# Fitting a helical minibinder to a BON domain protein

How does a small protein grip a surface made largely of acids and amides, with only a few hydrophobic side chains among them? Such polar groups are comfortable in water, and a binder that covers them has to offer something in exchange. That is the problem posed by our site on a BON domain-containing protein from Dyadobacter.

Here is the target: MDLSQPSENAEVDSELAERVSEILHGDCLIDTAKISVRVLNRTVYLEGAVNSENERNVAFQDATNIFGVRNVVNYLTFPCPYLRGSRM

And here is the starting minibinder, 65 residues long: SSYEARAKAVLERFERTGRFSDEDRRFFADFEAFLKRLLREGASEELMRLHAYRRLFRQLLRAAA

Predicted starting complex, target first:
């Protein structure tokens, strides 16, 4: 998140952050324990970690489809199922 | 019939009546369980497509409460 950019409307961003957080934390498909939500100029920043690529995609879709959201930047990570090298 | 067709039918009925019946709510529970299974199996395309309908259900259920 680029905190140096001036906010066009901080009240709108604060309201969006609350709504995004509520939608994500209420979504039983997503383990949100390690998710952080920030909003600047109606751009949502999803930070932290989830348990799978599917959870990352569900979180992105939830946030993108909230009224008032201009854009979503998805910084969420997830564990890769592949092991390094051929250690099987 | 597919879960997508059933979800569309429930949403169309809600648009006309403003209500979810007991049968509609039981369908939604089955629908969510199916999506949880898709999530565990890694079926990304079908999951995302059906999740679009799930988002609407969640929104409308909150508004109707």

The structures and the direction of every change in binding are computed predictions, unchecked by experiment.

At the start, the binder's helix 3 runs across the site. Its S44 and L47 meet the target's N54, its M48 and H51 cover the target's V58, and its R54 and R58 form salt bridges with the target's D27. Helix 2 lies alongside, contributing K36 and L39. We compare each design with the running best, beginning with this one.

## The target helix from N54 to D62

We begin with H51L, which is far inferior by the score. The binder's H51, in helix 3, rests against the target's V58 and Q61 and hydrogen bonds to D62. With leucine, the binder has no reliable predicted placement. Leucine can cover a valine but offers nothing to a carboxylate, so we may infer that this position needs a polar group.

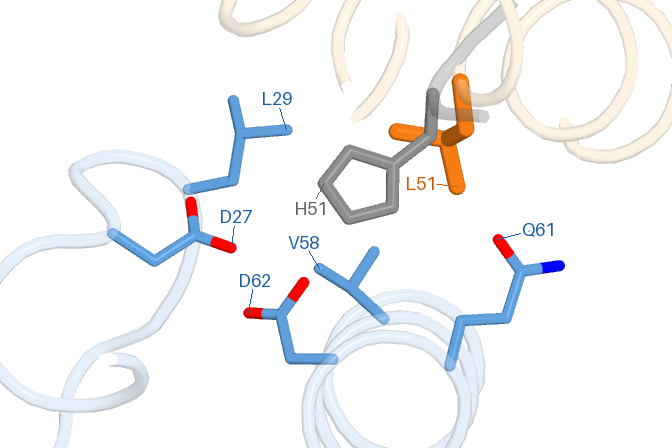
The H51L site, with the old side chain in gray, the new one in orange, and target residues D27, L29, V58, Q61 and D62 in blue. In every panel, a dashed line is a polar contact in that particular model; the description keeps to bonds found in a majority of the models.

One turn back along the helix, M48E is also far inferior by the score. Methionine lies across the target's N57, V58 and Q61, whereas the glutamate variant yields no convincing complex. A flexible, nonpolar chain can mould itself to that patch. A negative charge is probably costly to bury there, especially on an already acidic surface.

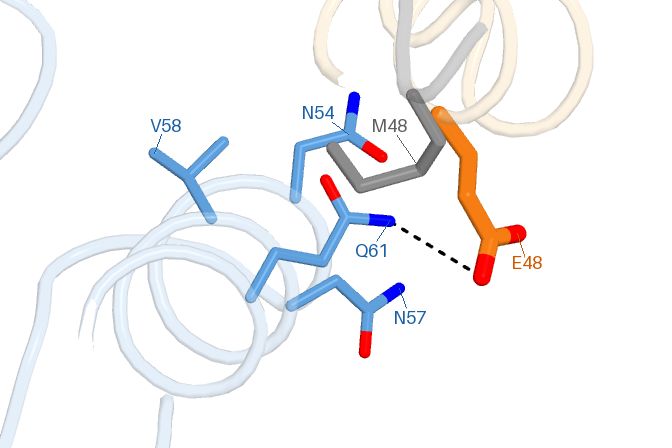
M48E beside the target's N54, N57, V58 and Q61.

Next door, L47H gives a design far inferior by the score. The binder's leucine leans on the target's N54, and with histidine the docking becomes uncertain. Although asparagine is polar, the residue facing it need not be: the shape of leucine may matter more here than a possible hydrogen bond.

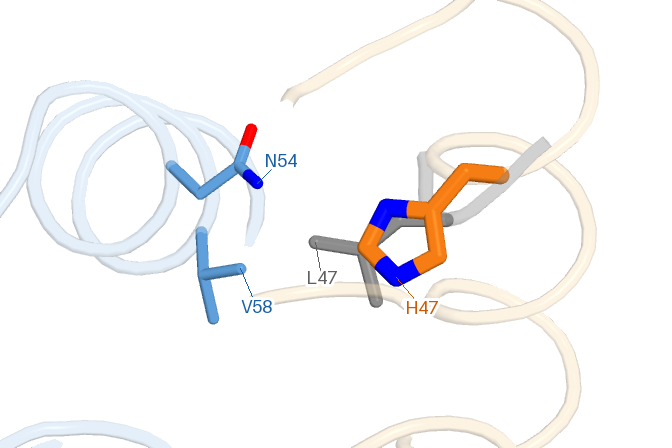
L47H, laid onto the earlier design's pose, with the target's N54 and V58.

Moving to helix 2, L38K is inferior by the score. Leucine and lysine both merely graze the target's N54, but the surroundings rearrange. The backbone of the binder's E41 and G42 now bonds to N54, and its A43 meets the target's E53. Meanwhile its S44 loses the bond to N54, and its K36 leaves the target's C28 and L29. This suggests that L38 helps position other residues.

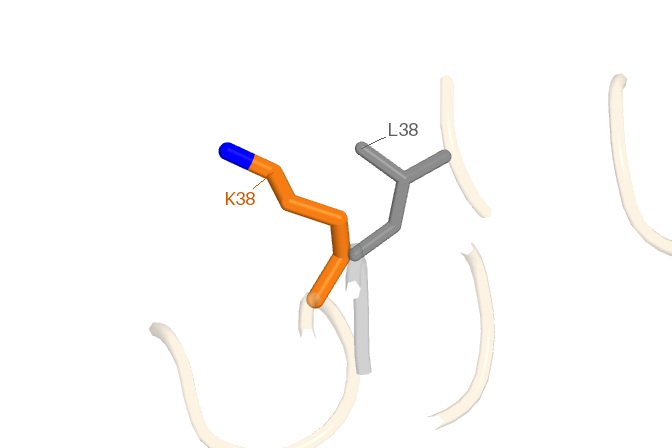
L38K, with no target residue near enough to draw.

By the score, L39A is far inferior. This helix 2 leucine sits against the target's N54 and E55, and trimming it to a methyl group leaves no dependable bound model. Alanine presumably lacks the reach to fill that space. The starting design is still the running best.

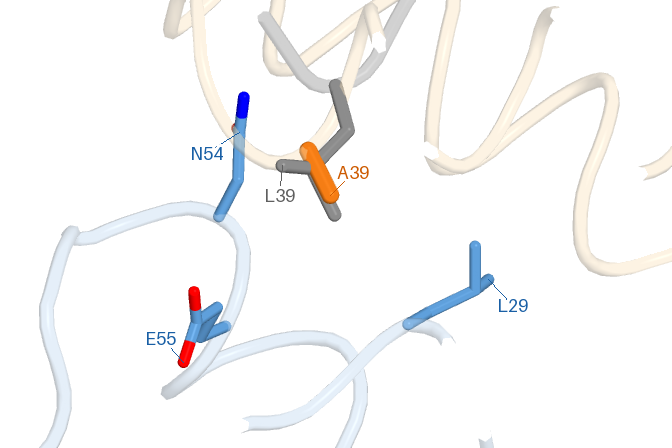
L39A with the target's L29, N54 and E55.

## Along helix 3 to the target's loop

Now take F57I, which is far superior by the score. Neither phenylalanine nor isoleucine at this helix 3 position keeps a lasting contact with the target. Elsewhere, the binder's R55 loses its hydrogen bond to the target's N65, and the binder's R58 loses its salt bridge to the target's D27. The contacts therefore do not explain the gain, though better packing within the binder is one possibility. We carry F57I forward in the new running best.

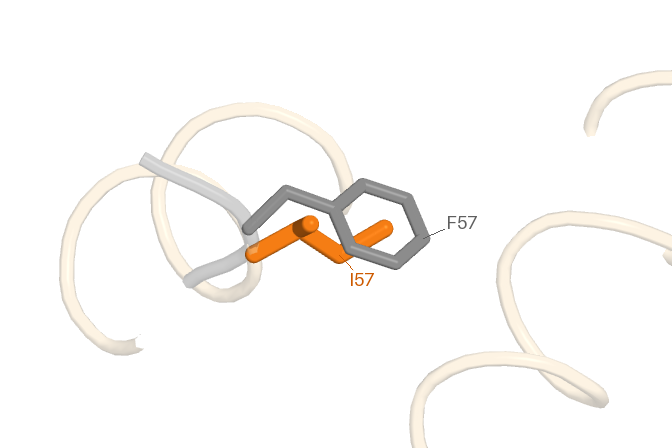
F57I, with no target residue in drawing range.

On that background, L47Y is far inferior by the score. Leucine's contact with the target's N54 gives way to a complex that cannot be modelled with confidence. Histidine and tyrosine both bring flat, rigid rings with polar atoms, which apparently fit poorly here.

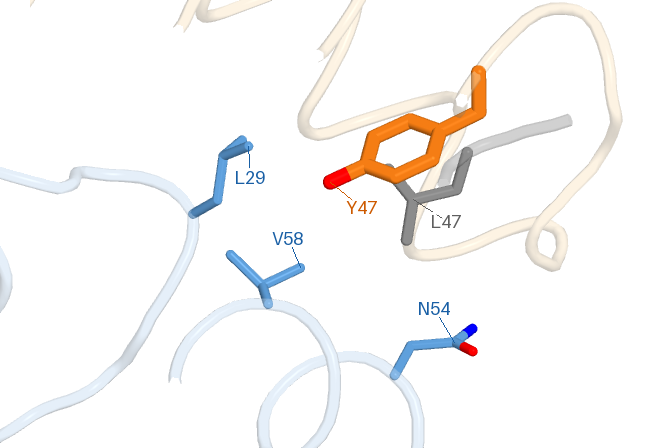
L47Y near the target's L29, N54 and V58.

The combination L35E/R54K/R58Q is far inferior by the score. In the running best, the binder's L35 in helix 2 and R54 in helix 3 both touch the target's L29, and R54 pairs with the target's D27. The binder's R58 lies against D27 and bonds to the target backbone at I23 and G26. The variant finds no clear placement. An acid beside this loop and shorter replacements for the arginines could each hurt, but we cannot separate their effects.

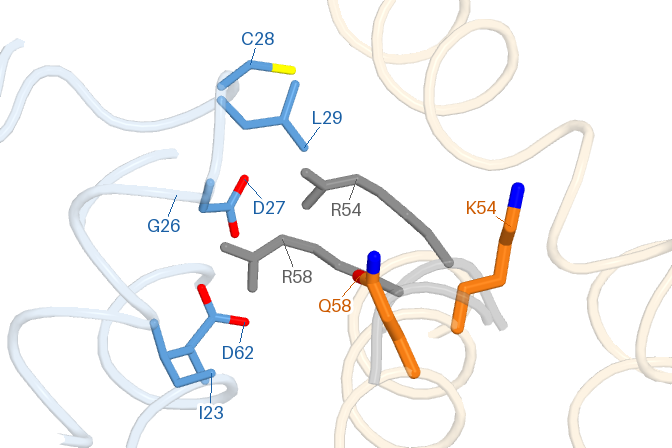
R54K and R58Q with the target's I23, G26, D27, C28, L29 and D62.

E32L/R55K/R58P likewise comes out far inferior by the score. Beforehand, the binder's E32 in helix 2 brushes the target's C28 and L29, its R55 rests on the target's N65, and its R58 makes those backbone bonds. Afterwards, no trustworthy arrangement emerges. Proline is a natural suspect, since it donates no hydrogen bond and disrupts helices, although the other two mutations may contribute.

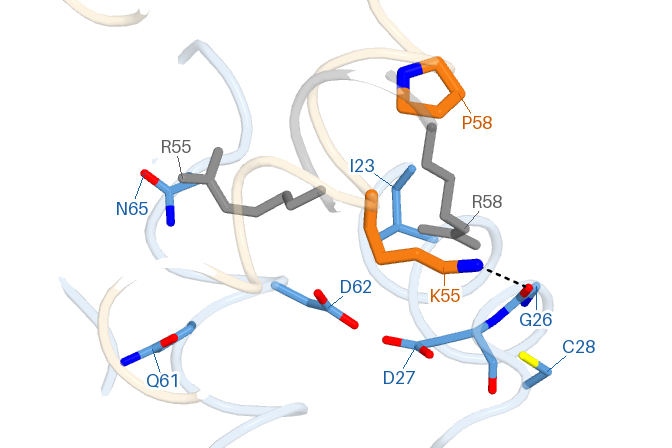
R55K and R58P with target residues including I23, G26, D27 and N65.

## The rim around the target's N54

With L39A/S44E/R58N, the design is far inferior by the score. The binder's position 39 trades packing against the target's L29 and E55 for a backbone hydrogen bond to N54. Position 44 switches its bond from the target's N54 to N57, bringing a negative charge near the target's E53. Asparagine at 58 keeps none of arginine's hold on the loop, and the binder's R54 leaves L29. The binder's H51 gains contacts with the target's D27, L29 and Q61, but these seem unable to offset the losses and the likely repulsion.

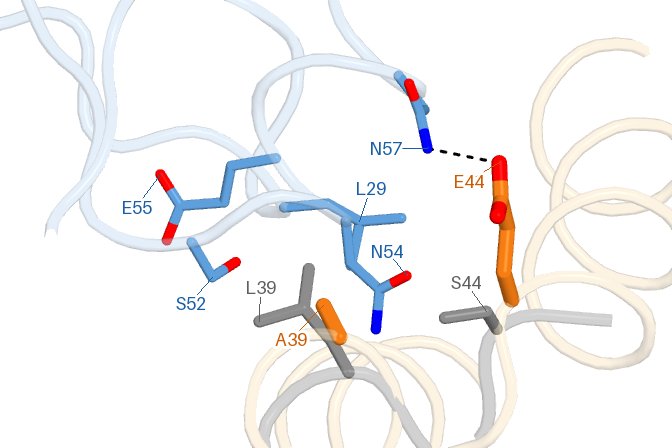
L39A and S44E among the target's L29, S52, N54, E55 and N57.

S44L, on its own, is far inferior by the score. Serine, near the start of helix 3, hydrogen bonds to the target's N54, while leucine settles against N57 instead. The binder's L39, L47 and M48 pick up contacts nearby. Farther along, however, its R54 leaves the target's L29, and its R58 lets go of I23 and D27. Bulk at one end of the helix may shift the other end away from the loop.

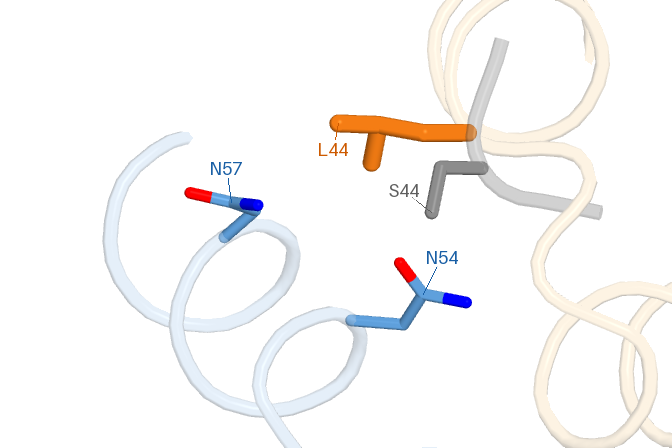
S44L facing the target's N54 and N57.

Back in helix 2, L38V proves far inferior by the score. Locally, only a glancing touch on the target's N54 disappears. Yet the binder's M48 also loses the target's Q61, and its R58 loses the backbone bonds to I23 and G26. As with lysine, the effects reach well beyond position 38, consistent with leucine helping to set how the helices sit.

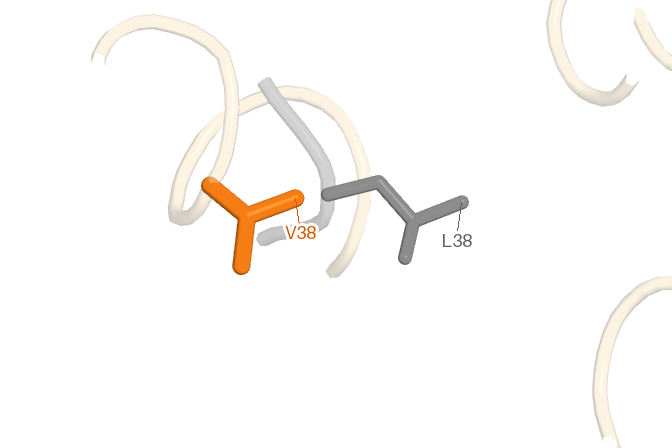
L38V, with no target residue close enough to show.

L38I/L47I/A52D is far inferior by the score as well. Each position keeps its relationship with the target: 38 skims N54, 47 presses against it, and 52 in helix 3 skims Q61. Around them, the binder's L39 moves from the target's E55 to N54, its E41 backbone bonds to N54, its A43 reaches E53, and its S44 loses the N54 bond. The pattern resembles that of L38K, but no single mutation can be blamed.

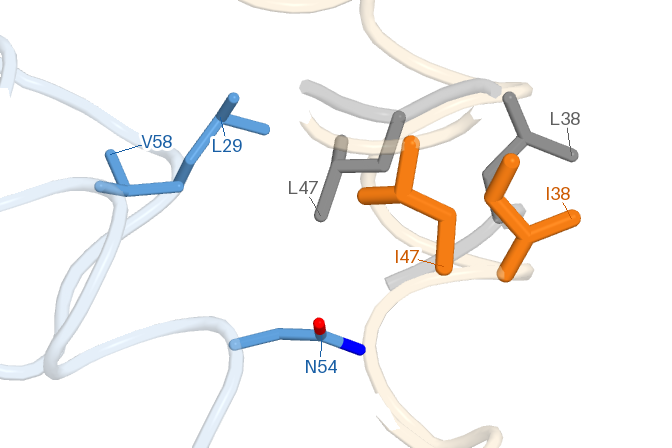
L38I and L47I with the target's L29, N54 and V58.

S44T is about level with the running best by the score. Threonine keeps a hydroxyl group and, like serine, bonds to the target's N54. Set beside leucine and glutamate, it suggests that a small hydroxyl side chain suits this spot. The running best retains serine.

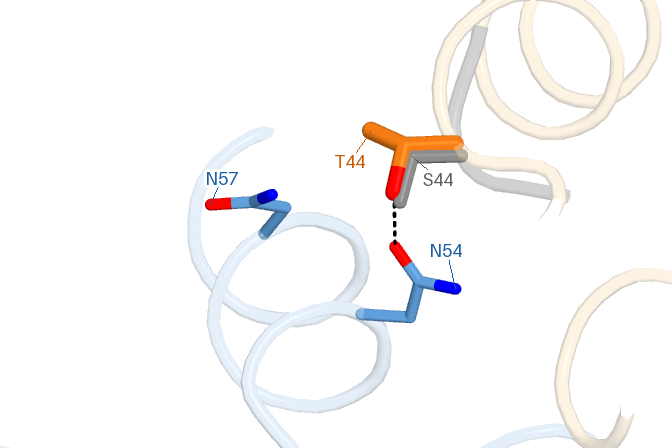
S44T next to the target's N54 and N57.

## Helix 3 opposite the target's D27 and N65

Consider R54Y/R58V/L60A, which is superior by the score. The binder's position 54 gives up its salt bridge with the target's D27 and its contact with L29, and tyrosine only brushes G26, D27 and C28. Valine at binder position 58 has no persistent target contact, nor does either residue at 60. In exchange, the binder's H51 bonds to D27, its L39 meets the target's N54, and its M48 backbone bonds to Q61. A slight reseating may outweigh the lost arginine contacts, though we cannot say which mutation is responsible. All three join F57I in the running best.

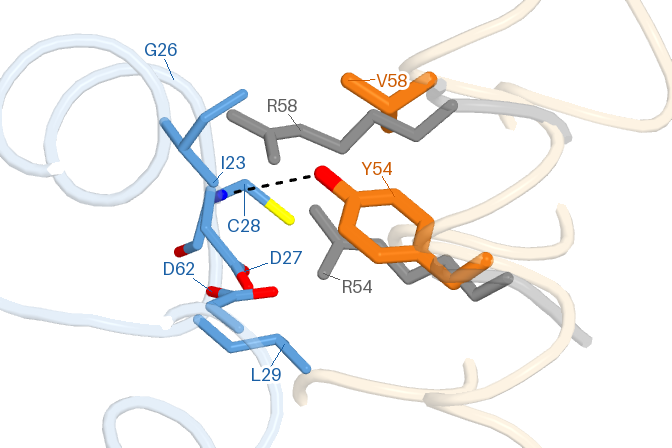
R54Y and R58V opposite the target's I23, G26, D27, C28, L29 and D62.

From there, R55T is far inferior by the score. In this background the binder's arginine both lies against the target's N65 and hydrogen bonds to it, whereas threonine bonds to D62. The binder's K36 and L39 gain contacts with the target's L29 and N54, respectively, but its S44 loses the N54 bond. A short polar residue seems a poor substitute for arginine's reach.

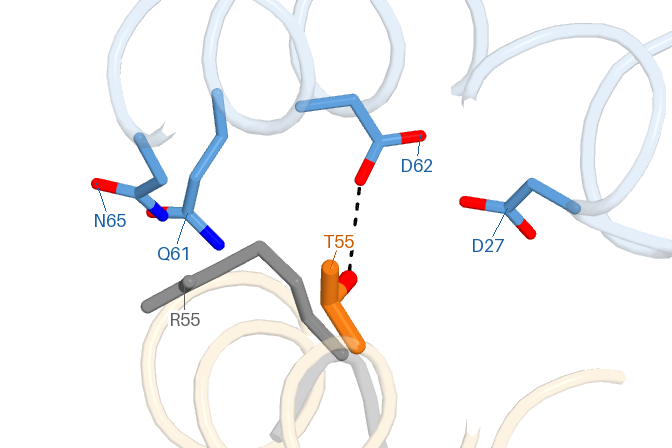
R55T with the target's D27, Q61, D62 and N65.

A60R leaves the score essentially unchanged. Neither side chain at this helix 3 position engages the target steadily, which probably explains why such different residues are tolerated. Alanine stays.

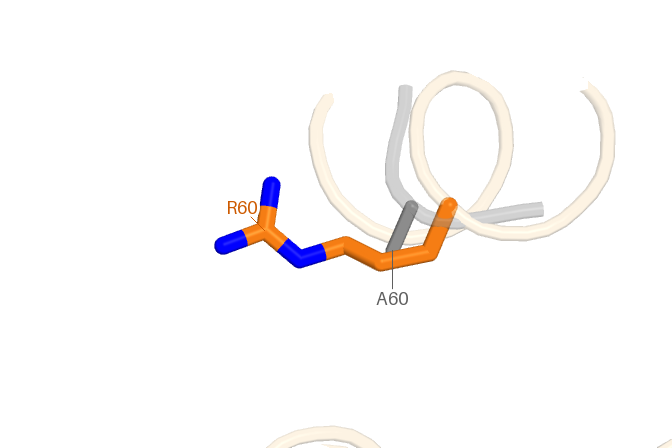
A60R, with no target residue near enough to appear.

The binder mutation V58R is superior by the score and enters the running best. Where valine makes no steady contact, the restored arginine bonds to the target backbone at I23 and G26 and lies against G26 and D27. Its long chain and hydrogen bond donors suit exposed backbone carbonyls, and this apparently outweighs the contacts that the binder's H51 and M48 backbone lose with the target's Q61. The earlier triple mutation thus seems to succeed despite its valine.

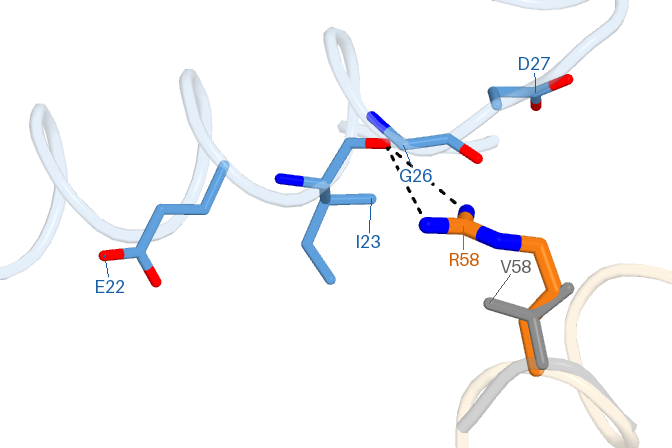
V58R beside the target's E22, I23, G26 and D27.

## What the whole site asks of a binder

The overall best design carries R54Y/F57I/L60A. It is far superior to the start by the score, and its interface is predicted with confidence.

Its sequence is: SSYEARAKAVLERFERTGRFSDEDRRFFADFEAFLKRLLREGASEELMRLHAYYRLIRQALRAAA

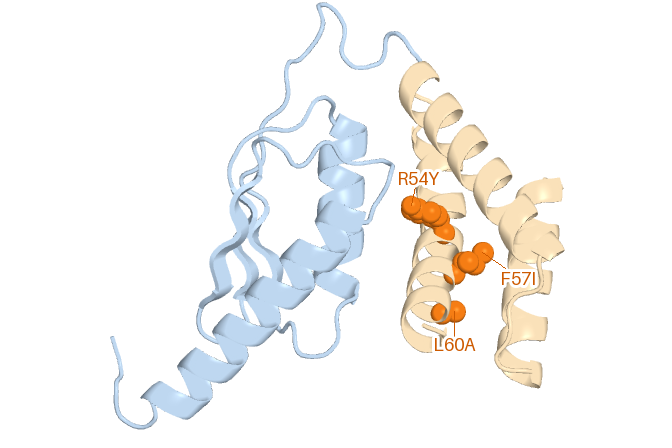
The whole final complex, with the target in pale blue, the binder in pale orange and the side chains that differ from the start as orange spheres.

The predictions favor nonpolar packing interspersed with well-placed hydrogen bonds. On the binder, L35 and L39 cover the target's L29, L47 meets N54, and a flexible M48 spans N57, V58 and Q61. Position 44 prefers serine or threonine for the target's N54, and histidine at 51 links the target's D27 and D62. Long arginines at 55 and 58 reach the target's N65 and its backbone at I23 and G26. Position 54 can do without a salt bridge, as its tyrosine ends up against the target's C28, bonded to that residue's backbone.

Away from the main contacts, the predictions favor leucine at binder position 38 and isoleucine over phenylalanine at 57, while 60 is permissive. They argue against shortening 39 or 55, and against a bulky hydrophobe at 44, a polar ring at 47, an acid at 48 or a purely nonpolar side chain at 51.